User: A lone phenylalanine sits among the leucines of the binding site on this target, a MerR-family DNA-binding transcriptional regulator.

Target sequence: MRIGELARRSGVSVRSLRYYEEQRLLTSERSPRGQRHYREHDVERVLFLQRLYSAGLSSRTILELLPCVDSPSLANAQAALERMEQEREKLSAHIAELLRTRESLDEAMAAARRHMLEEAQAPTAACA

Starting minibinder: GDDEFEDFFEDLMKRNRDHLSPRIAALIFNLFAAVSRIAALRSALRKARDDSDVSLEDALRDARRRSRRAYRFYRRVFDDFLDAQ

The two are predicted to dock like this:
Amino acid sequence: MRIGELARRSGVSVRSLRYYEEQRLLTSERSPRGQRHYREHDVERVLFLQRLYSAGLSSRTILELLPCVDSPSLANAQAALERMEQEREKLSAHIAELLRTRESLDEAMAAARRHMLEEAQAPTAACA
Amino acid sequence: GDDEFEDFFEDLMKRNRDHLSPRIAALIFNLFAAVSRIAALRSALRKARDDSDVSLEDALRDARRRSRRAYRFYRRVFDDFLDAQ
Repeated sequence: MRIGELARRSGVSVRSLRYYEEQRLLTSERSPRGQRHYREHDVERVLFLQRLYSAGLSSRTILELLPCVDSPSLANAQAALERMEQEREKLSAHIAELLRTRESLDEAMAAARRHMLEEAQAPTAACA
Repeated sequence: GDDEFEDFFEDLMKRNRDHLSPRIAALIFNLFAAVSRIAALRSALRKARDDSDVSLEDALRDARRRSRRAYRFYRRVFDDFLDAQ
């Protein structure tokens, strides 16, 4: 199939597919006429890559993980898992920071609401 | 989405049944569980950022629920792998 059909079937843009190929995460073959072609297993590969990117992994990190699924070994699996623990630790720290920021915002909103109530205690001259 | 990633793991375990050790299979199982958890948490962060009606706490709770379901799937596939050894 051509790159446009791969994009439609995998649900990613042609720009994304070109990037995956540039990063050596996706490989095309040449037809007898010299045109780039992709196989059915490439759809599955792109969906797999999309999931790893949705997890916030860089192309470099994804390249480090691919041996674990392409050529499993103790060393590859241990390295991949250790890298994911590092990513998890970074994400946990980020989540903790966001929760602290949310708490500060909630306190600011509560303070603003109290101030609005104090302003609203002023009499109005208009009667309905 | 989650279904395609889960299917990929299941196919990986099946096609490698004859040459994966239980130790390597366990590490790969934990790897896929970790990726799924990270992906679910990042999706929750995006949803809470992009939609002011979605609380961060609720989005994180939903992500933990989805992660636990995915973990059970990976665990079931891994247990089936062990039984076939």

How should I read the swaps made to this binder?

Advisor: Each design is compared with the template, the best binder so far. All structures and outcomes here are computed predictions, plausible but untested by experiment.

User: In the binder's first helix, D11 lies near the target's E44; in its second, I24 rests on target S73 and L74. Is D11->R + I24->T predicted to weaken or strengthen binding?

Advisor: Strengthen it, and this becomes the template. R11 forms a salt bridge with E44, while T24 keeps the same neighbours. Turning repulsion into attraction is the likely gain, though neither swap appears alone.

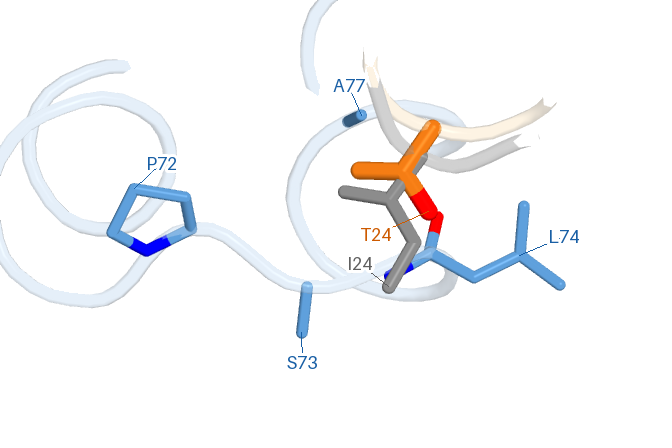
I24->T beside target S73 and L74, with the old side chain gray, the new one orange and target residues blue. The close-ups each come from a single predicted structure, whose polar contacts are dashed; the description keeps to bonds found in a majority of the models.

User: Binder E4 touches target L47, and binder L12 touches target V69. In the model, does E4->D + L12->F tighten or loosen the complex?

Advisor: It loosens it. The shorter D4 has no stable partner. F12 reaches target V69 and P72, but binder F8 loses V69. Either loss could contribute.

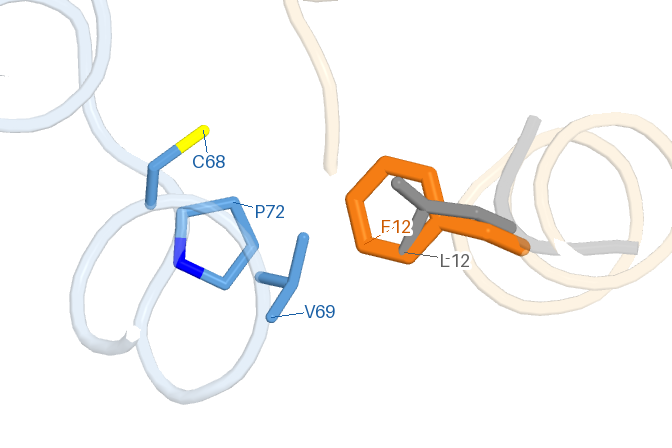
L12->F near target V69 and P72.

User: Binder L31, midway along the second helix, nestles against target C68, A80, L81 and M84. E57, in the third, pairs with target R102. Should I expect L31->R + E57->N to bind better or worse?

Advisor: Far worse, and the model finds no reliable placement for the binder. Pushing a charge into a greasy pocket is a plausible cause, but the salt bridging carboxylate at 57 goes too.

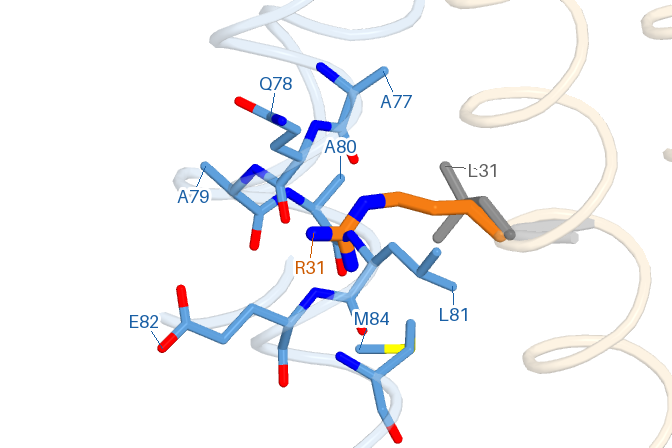
L31->R, overlaid on the template's pose, near target A80, L81 and M84.

User: Consider D2->E, where the binder's opening loop forms a salt bridge with target R51. Does it raise, lower or preserve predicted binding?

Advisor: It lowers it. E2 keeps the bridge and also lies against R51, so the contacts don't explain the drop.

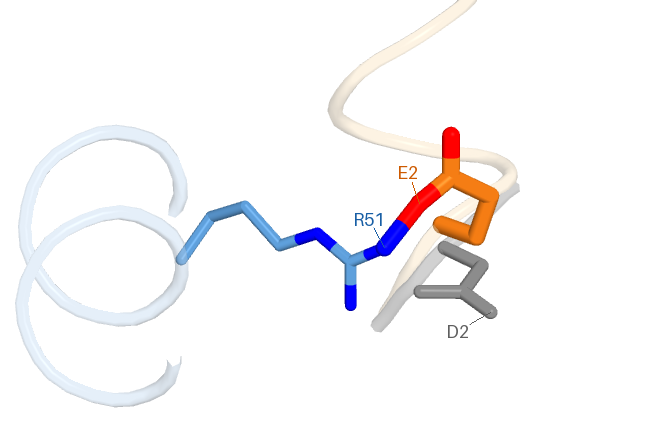
D2->E beside target R51.

User: Binder R42 lies on target A55, G56 and L91 and hydrogen-bonds to the A55 backbone. L31 occupies its pocket. Tell me what L31->F + R42->L does to computed affinity.

Advisor: It lowers it sharply. F31 reaches target F48 and L65, keeping A80 and M84 but losing C68 and L81. L42 touches only A55, and a leucine side chain cannot donate a hydrogen bond. This design alone cannot apportion the blame.

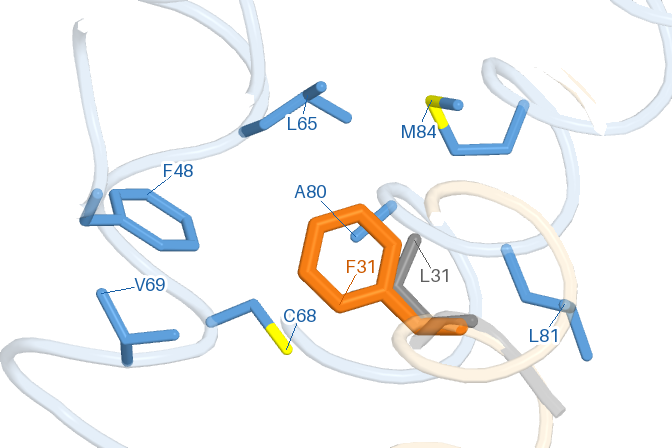
L31->F among target F48, L65, A80 and M84.

User: Binder R46 only grazes target S54, while L31 still sits by target C68 and M84. Does L31->I + R46->K reduce the modelled hold?

Advisor: Yes, the hold is reduced. I31 meets target A77, A80 and L81 but misses C68 and M84, and K46 has no lasting contact. Isoleucine branches close to the backbone and may fill the pocket less well, though both swaps could matter.

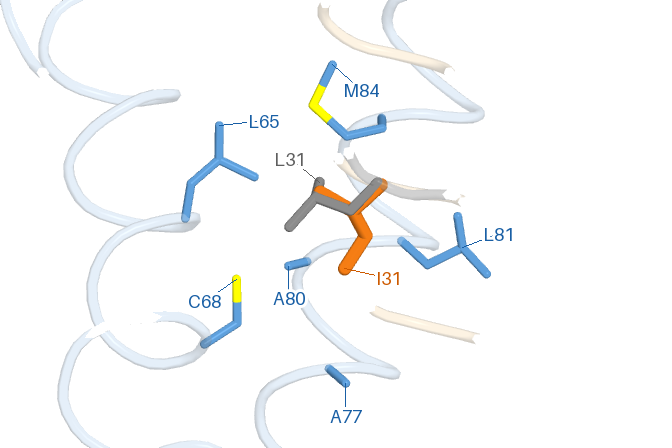
L31->I near target A77, A80 and L81.

User: The binder's small A39 faces target A55. Does A39->L weaken or strengthen predicted binding?

Advisor: It weakens it greatly. L39 touches target R51 and S54 as well as A55, but binder L45 loses target L98. The helices probably approach too closely here for leucine, so added contact may mean crowding.

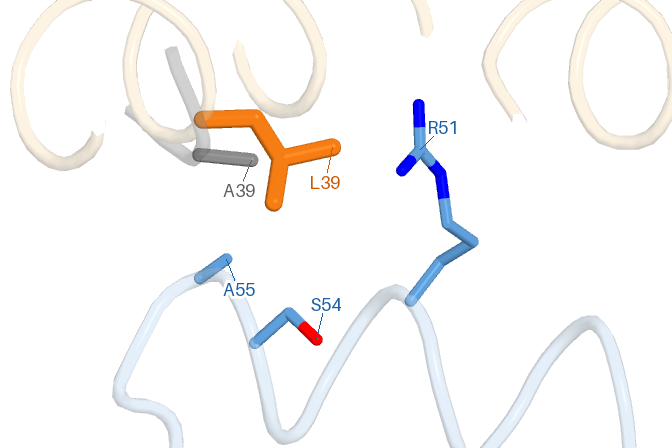
A39->L against target R51, S54 and A55.

User: Binder T24 rests on target S73 and L74, and binder N30 on target L81. Does T24->I + N30->G tighten or loosen the modelled complex?

Advisor: It loosens it. I24 keeps both neighbours, whereas G30 hardly reaches L81. Glycine removes a side chain and tends to destabilize helices, making it the likelier, though unproven, cause.

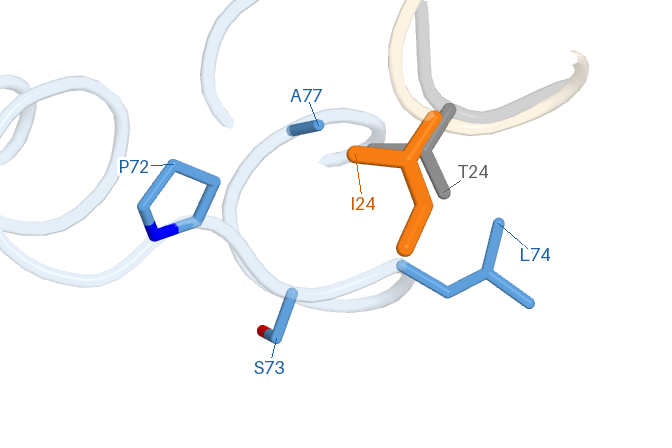
T24->I beside target S73 and L74.

User: Late in the binder's second helix, L45 lies against target I95 and L98. If I were ordering L45->R, should I expect better or worse binding?

Advisor: Much worse. R45 hydrogen-bonds to target H94 and touches L91 and L98, but leaves I95, and binder I38 loses L91. The new bond apparently cannot pay for placing a charge on this hydrophobic stripe.

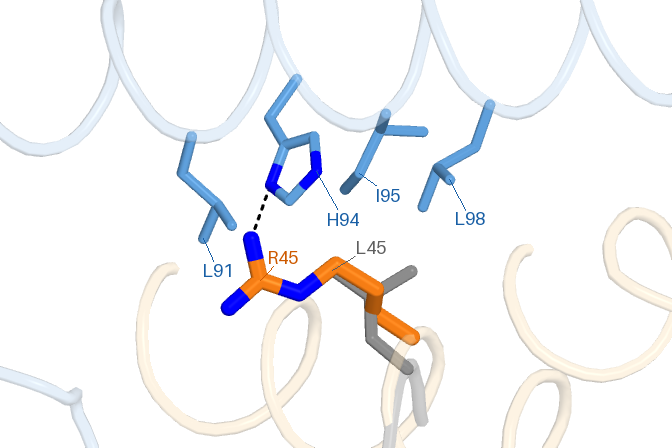
L45->R among target L91, H94, I95 and L98.

User: Consider D2->N + F5->L. Binder D2 pairs with target R51, and F5 lies on target F48 and R51. Is predicted binding raised, lowered or preserved?

Advisor: Roughly preserved, so the template stays. N2 loses the bridge, but binder D3 takes it over, and L5 keeps both neighbours. The binder's acidic tip seems able to supply another partner for R51.

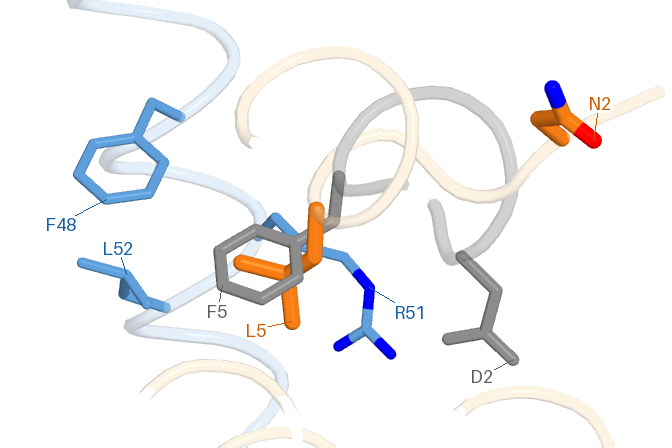
F5->L and D2->N near target F48 and R51.

User: With binder F5 on target F48 and R51, and L31 in its pocket, tell me what F5->I + L31->P does to predicted affinity.

Advisor: It falls steeply, leaving no trustworthy pose. Proline lacks the backbone NH that a helix needs and probably distorts the main binding helix, although I5 may contribute.

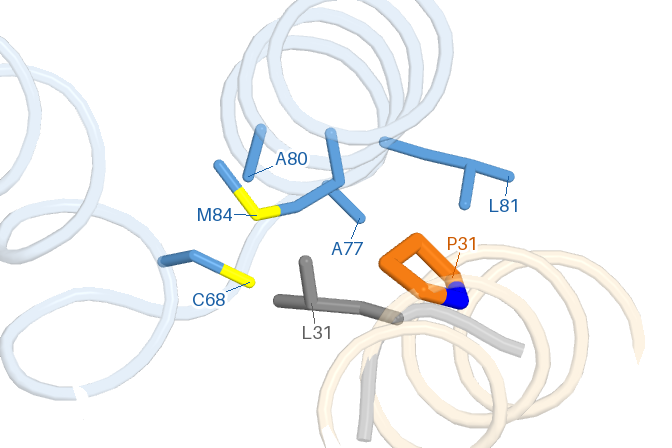
L31->P, overlaid on the template's pose, near target C68, A80 and M84.

User: L20, in the loop before the binder's second helix, just brushes target P72. Does L20->K reduce the computed hold?

Advisor: Yes, severely. K20 actually sits against P72, so the contacts offer no explanation. Perhaps leucine helps organize the binder's own loop.

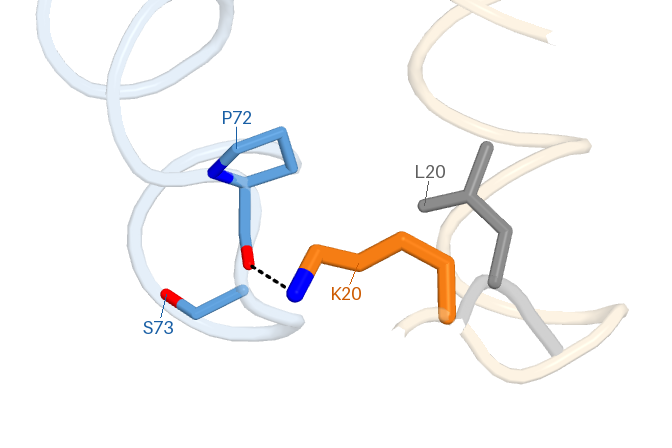
L20->K near target P72 and S73.

User: S36, in the binder's second helix, has no consistent target contact. Is S36->Y expected to weaken or strengthen binding?

Advisor: Weaken it. Y36 only skims target R51. It adds bulk with little to show for it, but the cause of the drop is unclear.

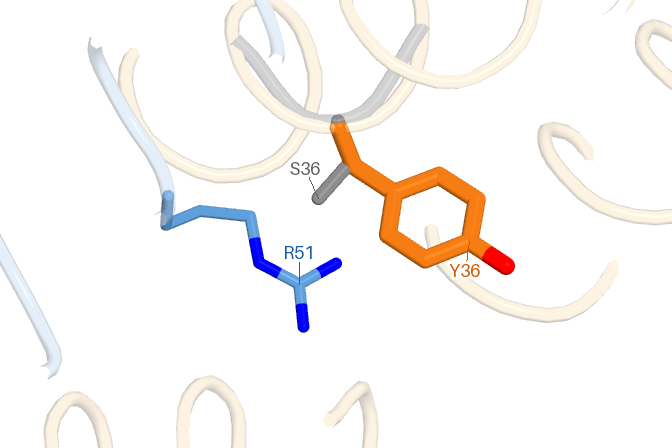
S36->Y near target R51.

User: What about L31->F alone, replacing the leucine against target C68, A80, L81 and M84? Does the modelled complex tighten or loosen?

Advisor: It tightens, and this becomes the template. F31 gives up L81, keeps the others and reaches target F48 and L65. The ring probably fills the pocket more completely and benefits from an aromatic neighbour. This also points to R42->L as the damaging half of the earlier pair.

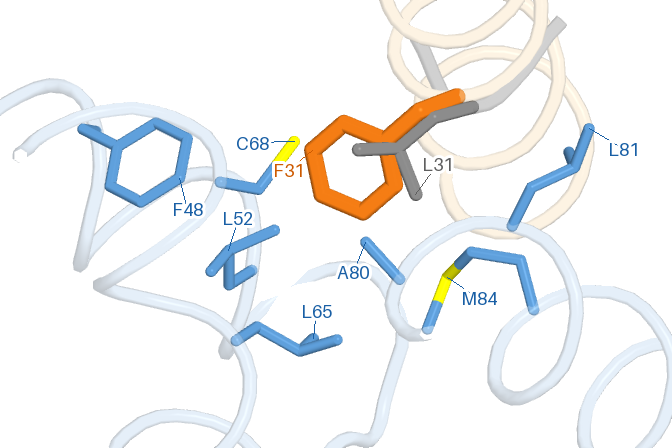
L31->F among target F48, L65, C68, A80 and M84.

User: Next door, binder F32 lies on target F48 and V69. Is F32->W predicted to bind better or worse?

Advisor: Far worse. W32 keeps F48 but loses V69, as does binder L12. The larger ring probably disrupts a cluster that phenylalanine already fits closely.

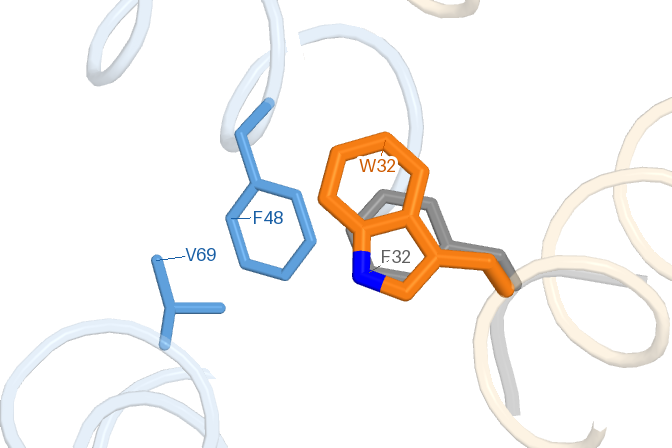
F32->W beside target F48 and V69.

User: Consider L56->V, where the binder's third helix touches target L99. Does it raise, lower or preserve computed binding?

Advisor: It about preserves it, and the template stands. V56 only lightly touches target L99 and R102, suggesting that this edge contact contributes little.

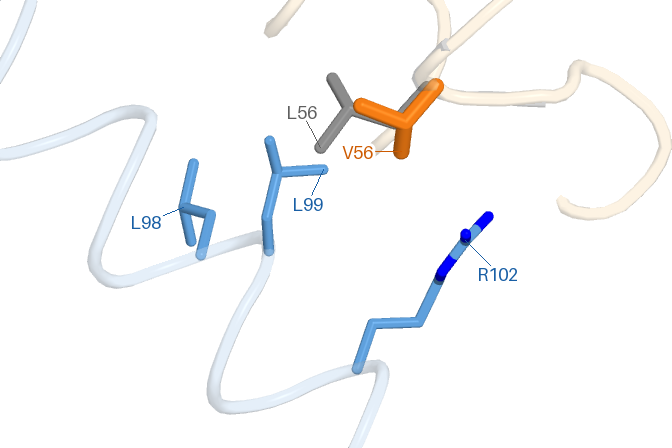
L56->V near target L99 and R102.

User: Binder L12 touches target V69, and T24 touches target S73 and L74. Tell me what L12->F + T24->I does to predicted affinity.

Advisor: It leaves it about unchanged, so neither swap is kept. F12 adds target P72 and I24 keeps its neighbours, while binder F8 loses V69 and F31 loses F48. Gains and losses may cancel. The result hints that E4->D and N30->G drove the earlier drops, and D11->R the first gain, but the template has changed since then.

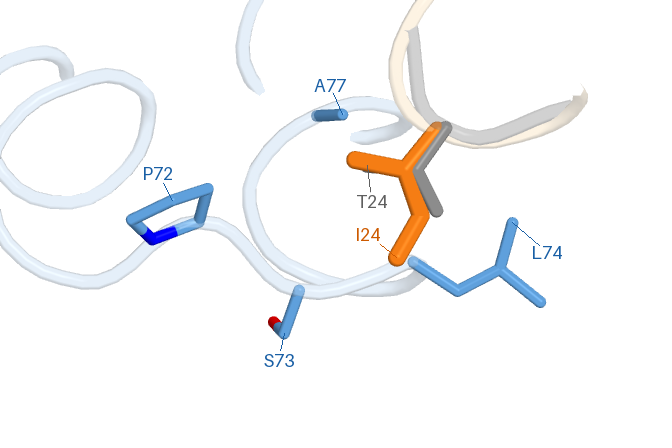
T24->I near target S73, L74 and A77.

User: Which design is best overall?

Advisor: The one carrying D11->R + I24->T + L31->F. It is predicted to bind far better than the starting binder, with a confidently modelled interface.

Final sequence: GDDEFEDFFERLMKRNRDHLSPRTAALIFNFFAAVSRIAALRSALRKARDDSDVSLEDALRDARRRSRRAYRFYRRVFDDFLDAQ

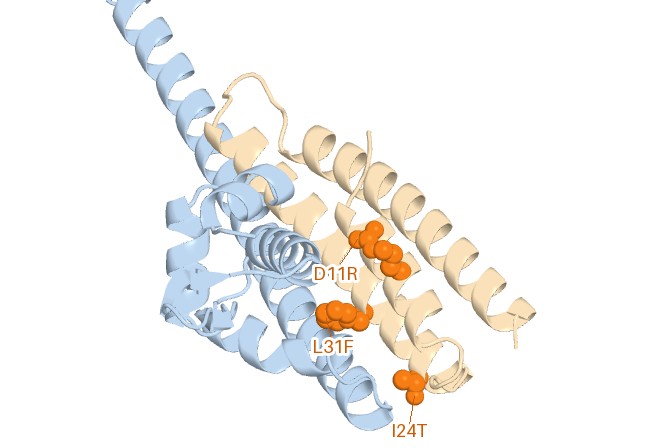
The final complex, with the target pale blue, the binder pale orange and side chains that differ from the start as orange spheres.

User: What does this target want from a binder?

Advisor: The predictions favor a closely fitted hydrophobic core. Binder F31 fills the pocket lined by target F48, L65, C68, A80 and M84, while binder F8 and F32 cover target F48 and V69. Further along, binder V35, I38, L41 and L45 follow the target's nonpolar surface from L52 and M84 to L98. Position 39 does best small, and 42 appears to need arginine's reach and hydrogen bond to the target's A55 backbone.

Around the rim, they favor complementary charges: binder R11 and R15 by target E44, and E57 by target R102. Binder positions 5, 12, 24 and 56 seem to tolerate some nonpolar variation.

They disfavor arginine at binder position 45, lysine in place of L20, and extra bulk at 32, 36 or 39. Arginine or proline at 31 also looks risky, though each appears only alongside another swap. Additional contacts seem to help only where there is room and the chemistry matches.